Designing a minibinder against a chagasin domain protein

The target was a proteinase inhibitor I42 chagasin domain-containing protein from Nostocales.

Target sequence: MKKLAYGTVLASCWLTSWVVSSLAVNDIVSSQSVNTKTITVKKAEFGVLRDDSNSMSFIPTSKVPLKEGKRYGWRIQLQDNQNEVTWREILQLPKLPNTWSTASGENFSISPNGREAVTKRTQLANKGVIENFWTIASGDPTGKHTISVYVDDRRIGFFEFEVVSPKKK

Starting binder sequence: PRQDFFLFGAGGGGFNSENELERHLEELEYFYNRFLRAMEEFREAARSGDISPEERERMLEEIREYYRLFVERYRELMEFLEELRRR

In silico complex, binder last:
Amino acid sequence: MKKLAYGTVLASCWLTSWVVSSLAVNDIVSSQSVNTKTITVKKAEFGVLRDDSNSMSFIPTSKVPLKEGKRYGWRIQLQDNQNEVTWREILQLPKLPNTWSTASGENFSISPNGREAVTKRTQLANKGVIENFWTIASGDPTGKHTISVYVDDRRIGFFEFEVVSPKKK
Amino acid sequence: PRQDFFLFGAGGGGFNSENELERHLEELEYFYNRFLRAMEEFREAARSGDISPEERERMLEEIREYYRLFVERYRELMEFLEELRRR
Repeated sequence: MKKLAYGTVLASCWLTSWVVSSLAVNDIVSSQSVNTKTITVKKAEFGVLRDDSNSMSFIPTSKVPLKEGKRYGWRIQLQDNQNEVTWREILQLPKLPNTWSTASGENFSISPNGREAVTKRTQLANKGVIENFWTIASGDPTGKHTISVYVDDRRIGFFEFEVVSPKKK
Repeated sequence: PRQDFFLFGAGGGGFNSENELERHLEELEYFYNRFLRAMEEFREAARSGDISPEERERMLEEIREYYRLFVERYRELMEFLEELRRR
């Protein structure tokens, strides 16, 4: 049954590609109505992901070891019944990293000085939880980092954390 | 830093690859259904008569956005399946 749903998705992409391309060709008329929704935050946490043998755990902390492959990020529990949430994240680094990369590509931008990344994502909240994670890459800086999370220009989360050198063994 | 859009889940406790797959499929299905709904709403509006240029553009923009979201979730699912195959 999951393979049948998978095949249905592929066929639908094919058909919708034709329709969407046709509809989008000639209409550049823009008038934007303001749509304001109130978001109430129950809980906001920053932490790291830890691999256990056959599972993964979120460990709240404000310190991230500078170890390539280490994953870190935030989880925000919302009180509202909305399934779909569009958020913006600003990740701020203390120094220029060697690289920035993203799996998504489209709603991702880097500041002119190269030390900030802005991500916009529309996410299906999982029982009211929205989240985003980053991975330490080669050449990432140590020091104080911040993440700000916005919905409709309201800051719903602010996280300060430090990326630290692992202790010498 | 690298951003991979991991889907961890609600409880904050342990999470495994079967639960992660289910989350990917759930998001994919959700945005596909929202795309279909947007298309049907546009068809109904076009069929029923006059819509303003503003309303027409809003509807077309909604269709494009949900199609984009659906395609992005499909790409993420494919990346997840490839990663899972390598485990």

Nothing was measured: every structure and outcome below was predicted by computer.

Variant 1. L28D+E57D changed one residue in each binder helix, neither in steady contact with the target. Under these changes, predicted binding was essentially unaffected. Neither aspartate found a partner, which probably explains the tie, although a few contacts rearranged near the binder's N-terminus. The starting design remained the incumbent.

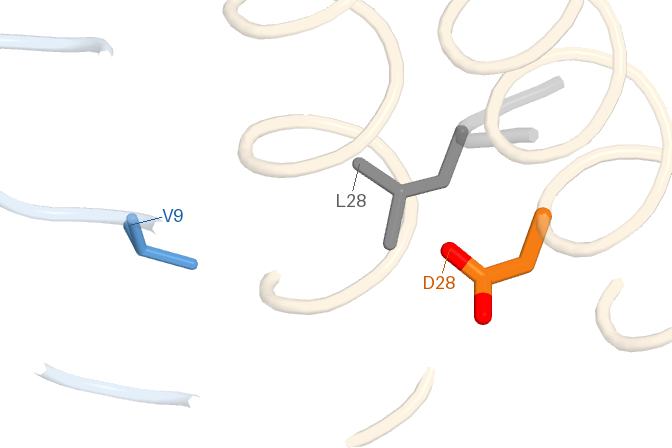
L28D beside target Val9, with the old side chain gray, the new one orange and the target's residues blue. Here and below, any dashes link polar atoms that lie close in one sampled model; the text goes by what most predictions agree on, which may be fewer bonds.

Variant 2. E65A+M78H replaced two residues of the binder's second helix that had no lasting hold on the target. Following these changes, the target was predicted to be bound far worse than by the incumbent. The binder shifted, yet neither new residue made steady contact, so the contacts did not explain the loss.

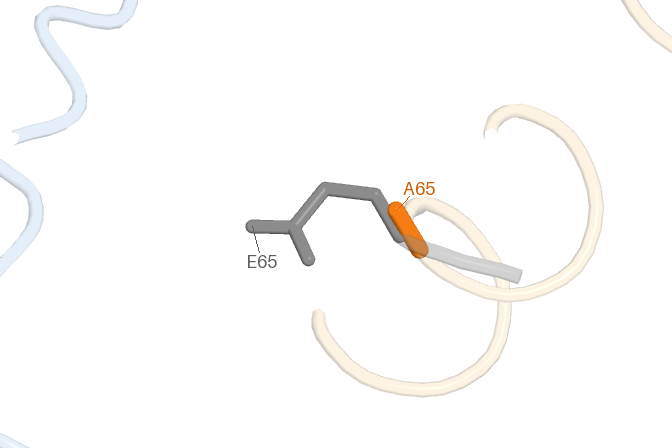
E65A, with the old binder laid onto the new pose and no target residue close enough to draw.

Variant 3. P1A+Q3P+F6P altered the binder's N-terminal strand and the loop after it. Pro1 had nestled against target Leu93, Pro97, Trp100, Trp134 and Asp140. Gln3 had paired with the backbone of target Ser101 and Ala103 and hydrogen-bonded to Thr102 and Thr119, while Phe6 lay against target Arg71 and Phe133. Versus the incumbent, the variant was predicted to bind worse. In a shifted pose, Ala1 kept both tryptophans but lost target Leu93 and Pro97, Pro3 made no hydrogen bonds, and Pro6 only grazed target Glu131. Proline lacks a backbone NH, so weaker strand pairing plausibly contributed.

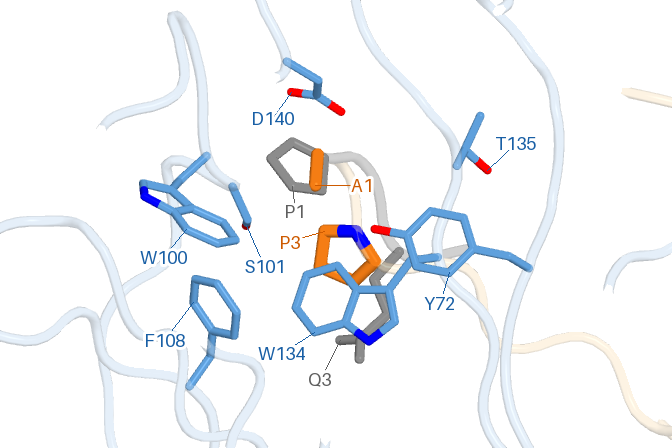
P1A and Q3P among target residues including Trp100, Ser101, Phe108 and Trp134.

Variant 4. Q3P+F8K+E27R replaced the same binder glutamine, along with Phe8, which had rested on target Leu49, Met56, Ser57, Phe58, Arg75 and Phe133. Binder Glu27 had hydrogen-bonded to the backbone of target Leu124. The takeaway for this trio was that predicted binding deteriorated sharply. No reliable pose emerged. Lysine probably suited the largely nonpolar patch poorly, but the other changes could share the blame.

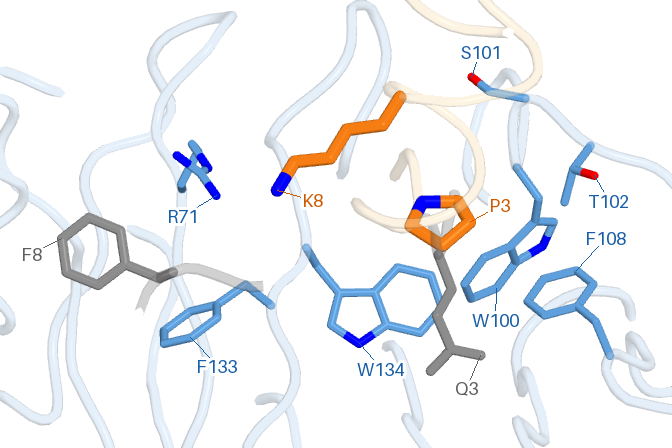
Q3P and F8K near target residues including Arg71, Trp100, Phe133 and Trp134.

Variant 5. In R23K+E79K, binder Arg23 had hydrogen-bonded to the backbone of target Leu124 and leaned on Asn126, whereas binder Glu79 had just brushed target Ala103. Under this pair, computed binding was worse. Lys79 settled against that alanine, but Lys23 lost the hydrogen bond and scarcely reached the asparagine. Lysine's shorter reach may have mattered.

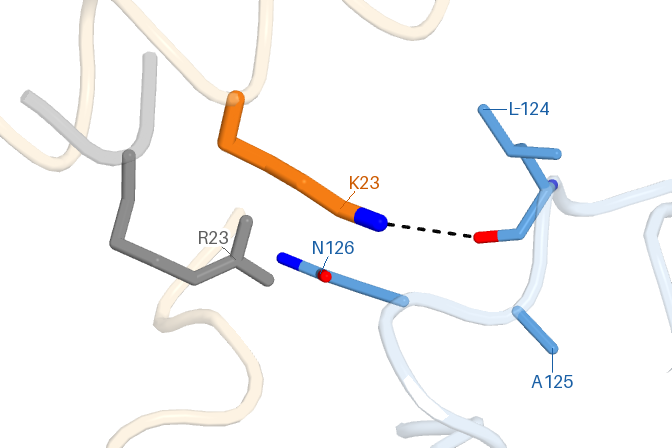
R23K beside target Leu124, Ala125 and Asn126.

Variant 6. R2N+L60S+R73N removed two binder arginines and a leucine with no steady target contact. Arg2 had paired backbones with target Thr135, and Arg73 had hydrogen-bonded to the backbone of target Thr122, close to the like-charged Arg121. Following these changes, the target was expected to be bound far worse. The model could not place the binder with confidence. Asparagine may have been too short at position 73, and serine may have weakened the binder's own packing.

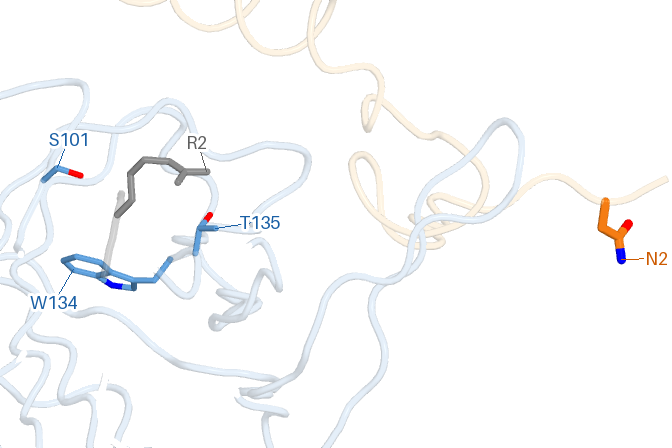
R2N near target Ser101, Trp134 and Thr135, with the variant laid onto the earlier pose.

Variant 7. P1K+A10R+Y30D put charges at three binder sites. Pro1 had sat by the target's two tryptophans, and Ala10 against target Asn126 and Lys127. Tyr30 had hydrogen-bonded to target Glu84 and covered Leu124. Versus the incumbent, predicted binding was much worse, and the pose was uncertain. Repulsion offered one explanation, since Arg10 would have approached a target lysine and Asp30 a target glutamate.

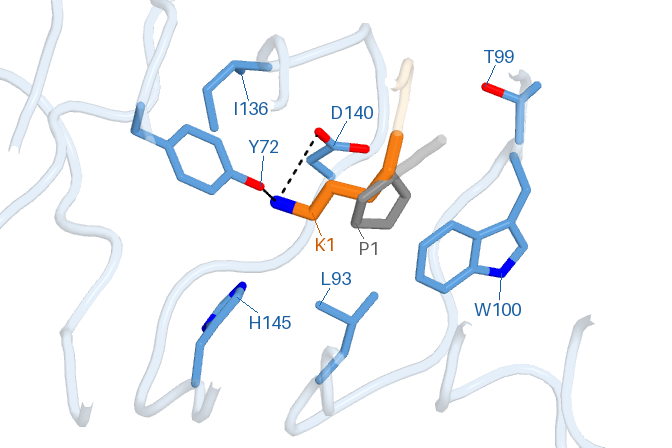
P1K among target residues including Leu93, Trp100 and Asp140.

Variant 8. E27P+L60M changed binder Glu27, a partner of target Leu124, and binder Leu60, which lay outside the interface. The takeaway here was a steep decline in predicted binding. No dependable pose was found. Proline could not have made glutamate's side-chain hydrogen bond and may have bent the first helix, though its effect was not isolated.

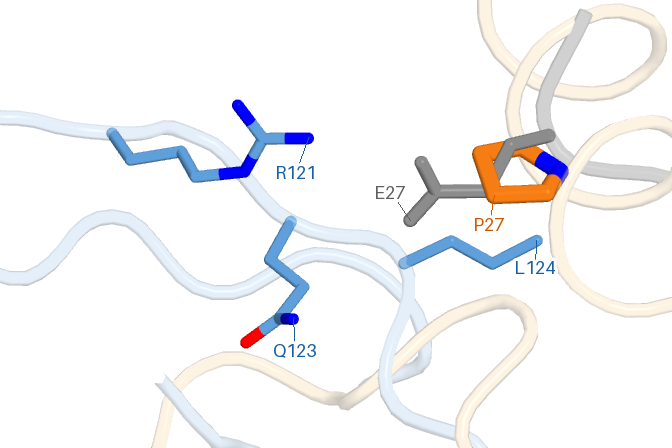
E27P near target Arg121, Gln123 and Leu124, with the variant laid onto the earlier pose.

Variant 9. F8K+Y30P+R68L replaced binder Phe8 on the nonpolar patch, binder Tyr30 at target Glu84, and binder Arg68, which had formed a salt bridge with target Glu106. Under these changes, modelled binding was far worse. The binder's placement was unresolved. Lost aromatic packing, a disrupted helix and a missing charge pair were all plausible causes.

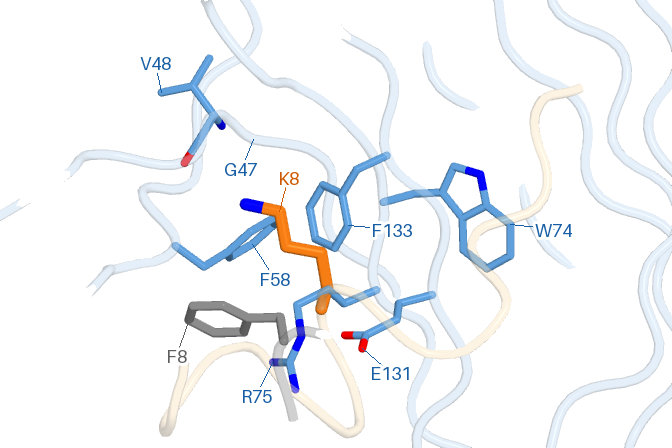
F8K near target residues including Phe58, Arg75 and Phe133, with the variant laid onto the earlier pose.

Variant 10. G14T+F15M changed neighbors in the binder's loop. Gly14 had skimmed target Ser55, Met56 and Ser57, and Phe15 had paired backbones with Met56. Following these changes, the target was predicted to be bound better than by the incumbent. Both positions kept their contacts, and binder Gly13 gained a backbone hydrogen bond with target Phe58. Threonine, which favors extended backbones, may have helped align the loop with this target strand, though methionine could also have contributed. This variant became the incumbent.

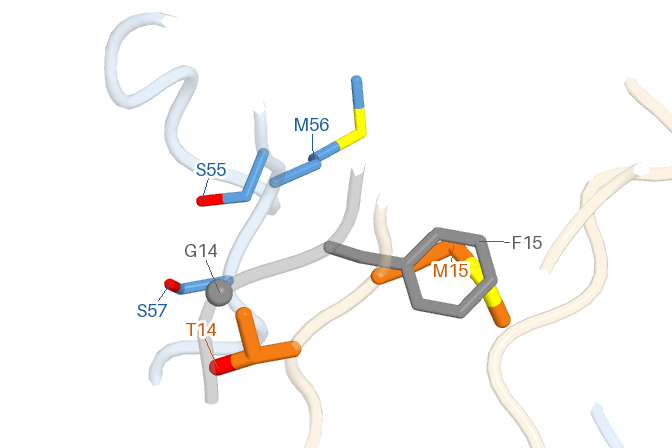
G14T and F15M alongside target Ser55, Met56 and Ser57.

Variant 11. F8W+R34Q+E79K changed binder Phe8 on its patch, binder Arg34, salt-bridged to target Glu84, and binder Glu79, now against target Ala103. Versus the new incumbent, the variant was computed to bind far worse. It yielded no trustworthy pose. Tryptophan may have been too bulky, and neutral glutamine could not have preserved the salt bridge.

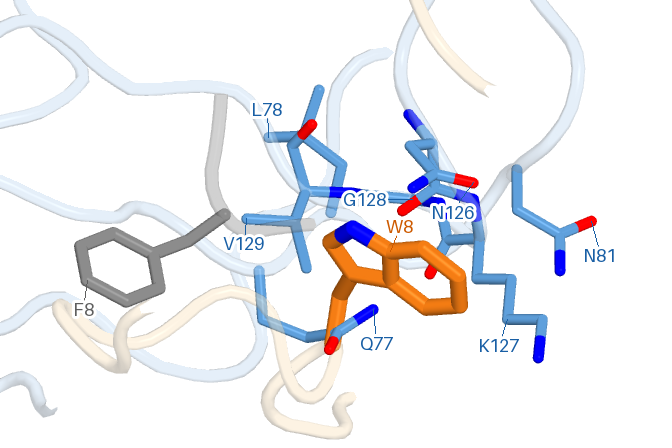
F8W near target residues including Gln77, Asn126 and Val129, with the variant laid onto the earlier pose.

Variant 12. In E26Y+Y66E, binder Glu26 had made only glancing contact with target Leu124, while binder Tyr66 had hydrogen-bonded to target Glu84. The takeaway for this exchange was that predicted binding deteriorated greatly. The pose was again uncertain. Glu66 would have replaced a hydrogen-bond donor with a negative charge facing another, a likely contributor.

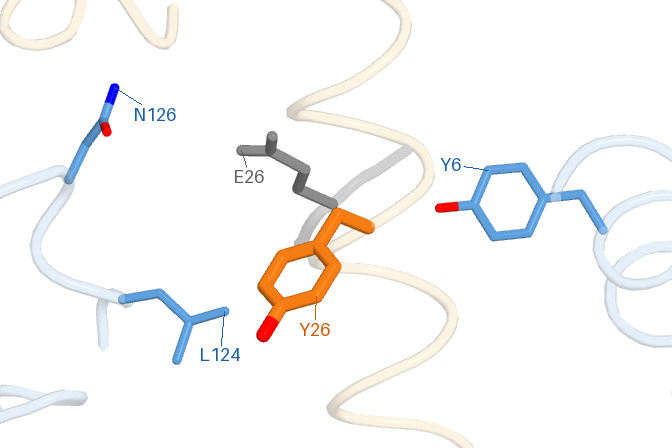
E26Y near target Tyr6, Leu124 and Asn126.

Variant 13. A10L+Y30F+R37M changed binder Ala10, next to target Lys127, binder Tyr30, bonded to target Glu84, and binder Arg37, which had no steady partner. Under these changes, expected binding was far worse, with no convincing pose. Phenylalanine kept the ring but lacked the hydroxyl, suggesting that the hydrogen bond mattered. Crowding by Leu10 was also possible.

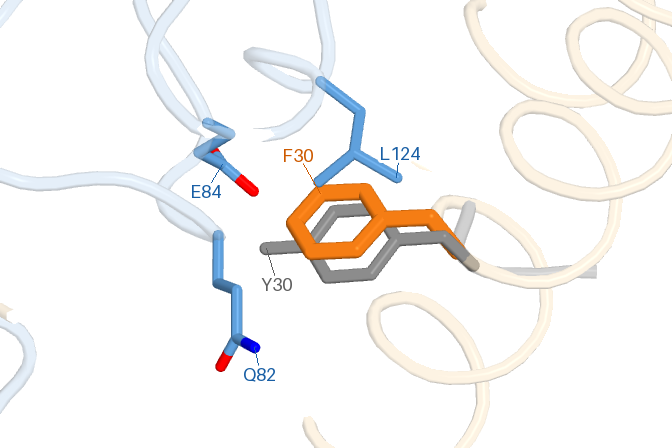
Y30F near target Gln82, Glu84 and Leu124, with the variant laid onto the earlier pose.

Variant 14. G9M+E27Q+F35L changed binder Gly9, whose backbone had hydrogen-bonded to target Arg75 and Glu131, binder Glu27 at target Leu124, and binder Phe35, outside the interface. Following these changes, the target was predicted to be bound better. The pose shifted, and Met9 lay on target Leu49, Met56, Ser57, Phe58 and Phe133, displacing binder Phe8 from the first three. Gln27 kept its hydrogen bond, and Leu35 made no steady contact. Binder Gln3, Leu7 and Ala10 gained contacts with target Asn132, Arg71 and Val129, respectively. Flexible, nonpolar methionine plausibly fitted the patch well, although it was not tested alone. This variant became the incumbent.

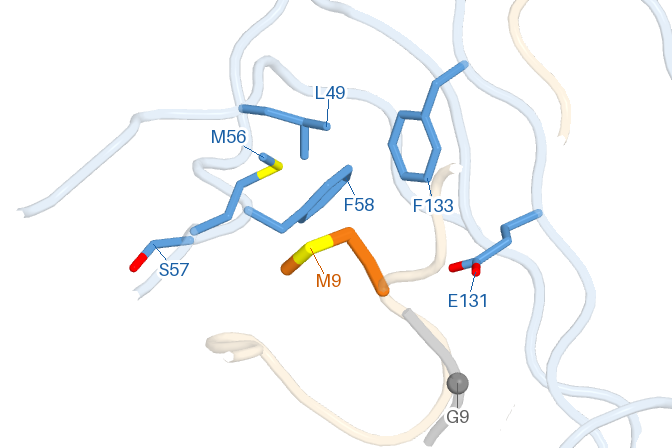
G9M among target residues including Leu49, Met56, Phe58 and Phe133, with the old binder laid onto the new pose.

Variant 15. In R2I+G12S+Q27M, binder Arg2 had paired with target Thr135 near the like-charged Arg71. Binder Gly12 had hydrogen-bonded through its backbone to target Arg75, and binder Gln27 to the backbone of target Leu124. Versus the incumbent, modelled binding was far worse. In a shifted pose, Ile2 kept its pairing, Ser12 lost contact, and Met27 touched target Gln123 and Leu124 without a hydrogen bond. The lost polar contacts probably outweighed any relief from repulsion.

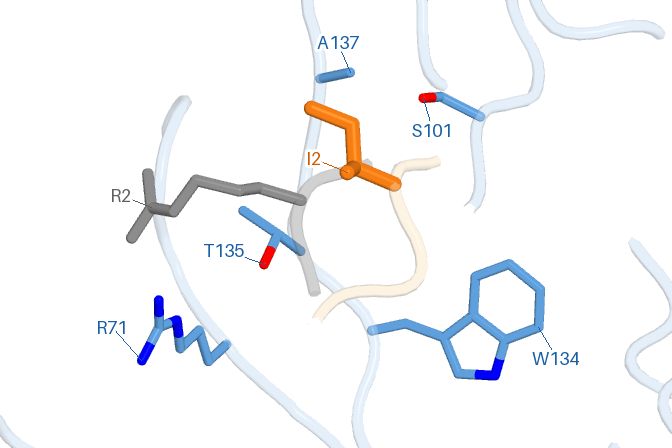
R2I near target residues including Arg71, Thr135 and Ala137.

Variant 16. Q3P+R73A replaced binder Gln3, hydrogen-bonded to target Ser101, Ala103, Thr119 and Asn132, and binder Arg73, bonded to the backbone of target Thr122. The takeaway for this pair was a large fall in predicted binding. The binder shifted, Pro3 merely rested on target Thr102 and Trp134, and Ala73 lost contact. Binder Pro1 also lost its pairing with target Ser101, again suggesting that proline at position 3 disturbed the strand.

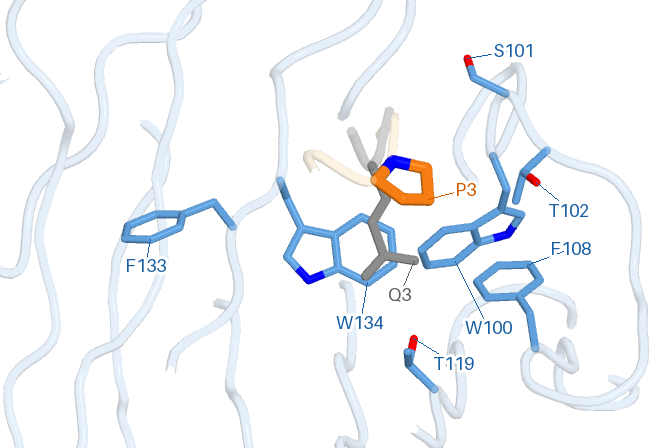
Q3P among target residues including Ser101, Thr102, Thr119 and Trp134.

Variant 14 was the best overall. It carried G9M+G14T+F15M+E27Q+F35L and was predicted to bind far better than the starting design, with a confidently modelled interface.

Final binder sequence: PRQDFFLFMAGGGTMNSENELERHLEQLEYFYNRLLRAMEEFREAARSGDISPEERERMLEEIREYYRLFVERYRELMEFLEELRRR

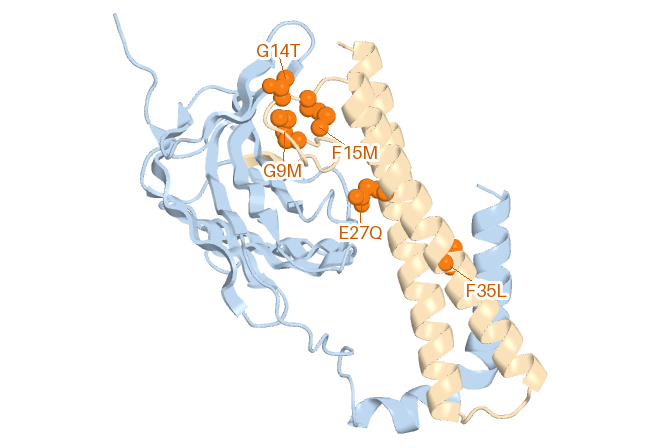
The final complex, with the target pale blue, the binder pale orange and the side chains that differ from the start as orange spheres.

Because changes always came in groups, the lessons for single positions remain inferences. The predictions favored a binder that paired backbones with the target in two places: residues 1 to 3 with target Ser101, Ala103 and Thr135, and residues 13 and 15 with target Phe58 and Met56. They favored proline at position 1 against the target's tryptophans, glutamine at 3 for its hydrogen bonds, glycine at 12, and threonine with methionine at 14 and 15. The target's patch around Leu49, Phe58 and Phe133 suited a nonpolar side chain, supplied by binder Phe8 and later Met9, with a small alanine at 10.

On the binder's helices, the predictions favored hydrogen-bond donors and a positive charge around target Glu84, namely Tyr30, Tyr66 and Arg34. They also favored side chains able to hydrogen-bond to the target's backbone, with binder Gln27 reaching Leu124 and binder Arg73 reaching Thr122. They argued against proline at position 3 or within the first helix, lysine or tryptophan at 8, acidic residues facing target Glu84, and assuming that residues outside the interface can be changed freely.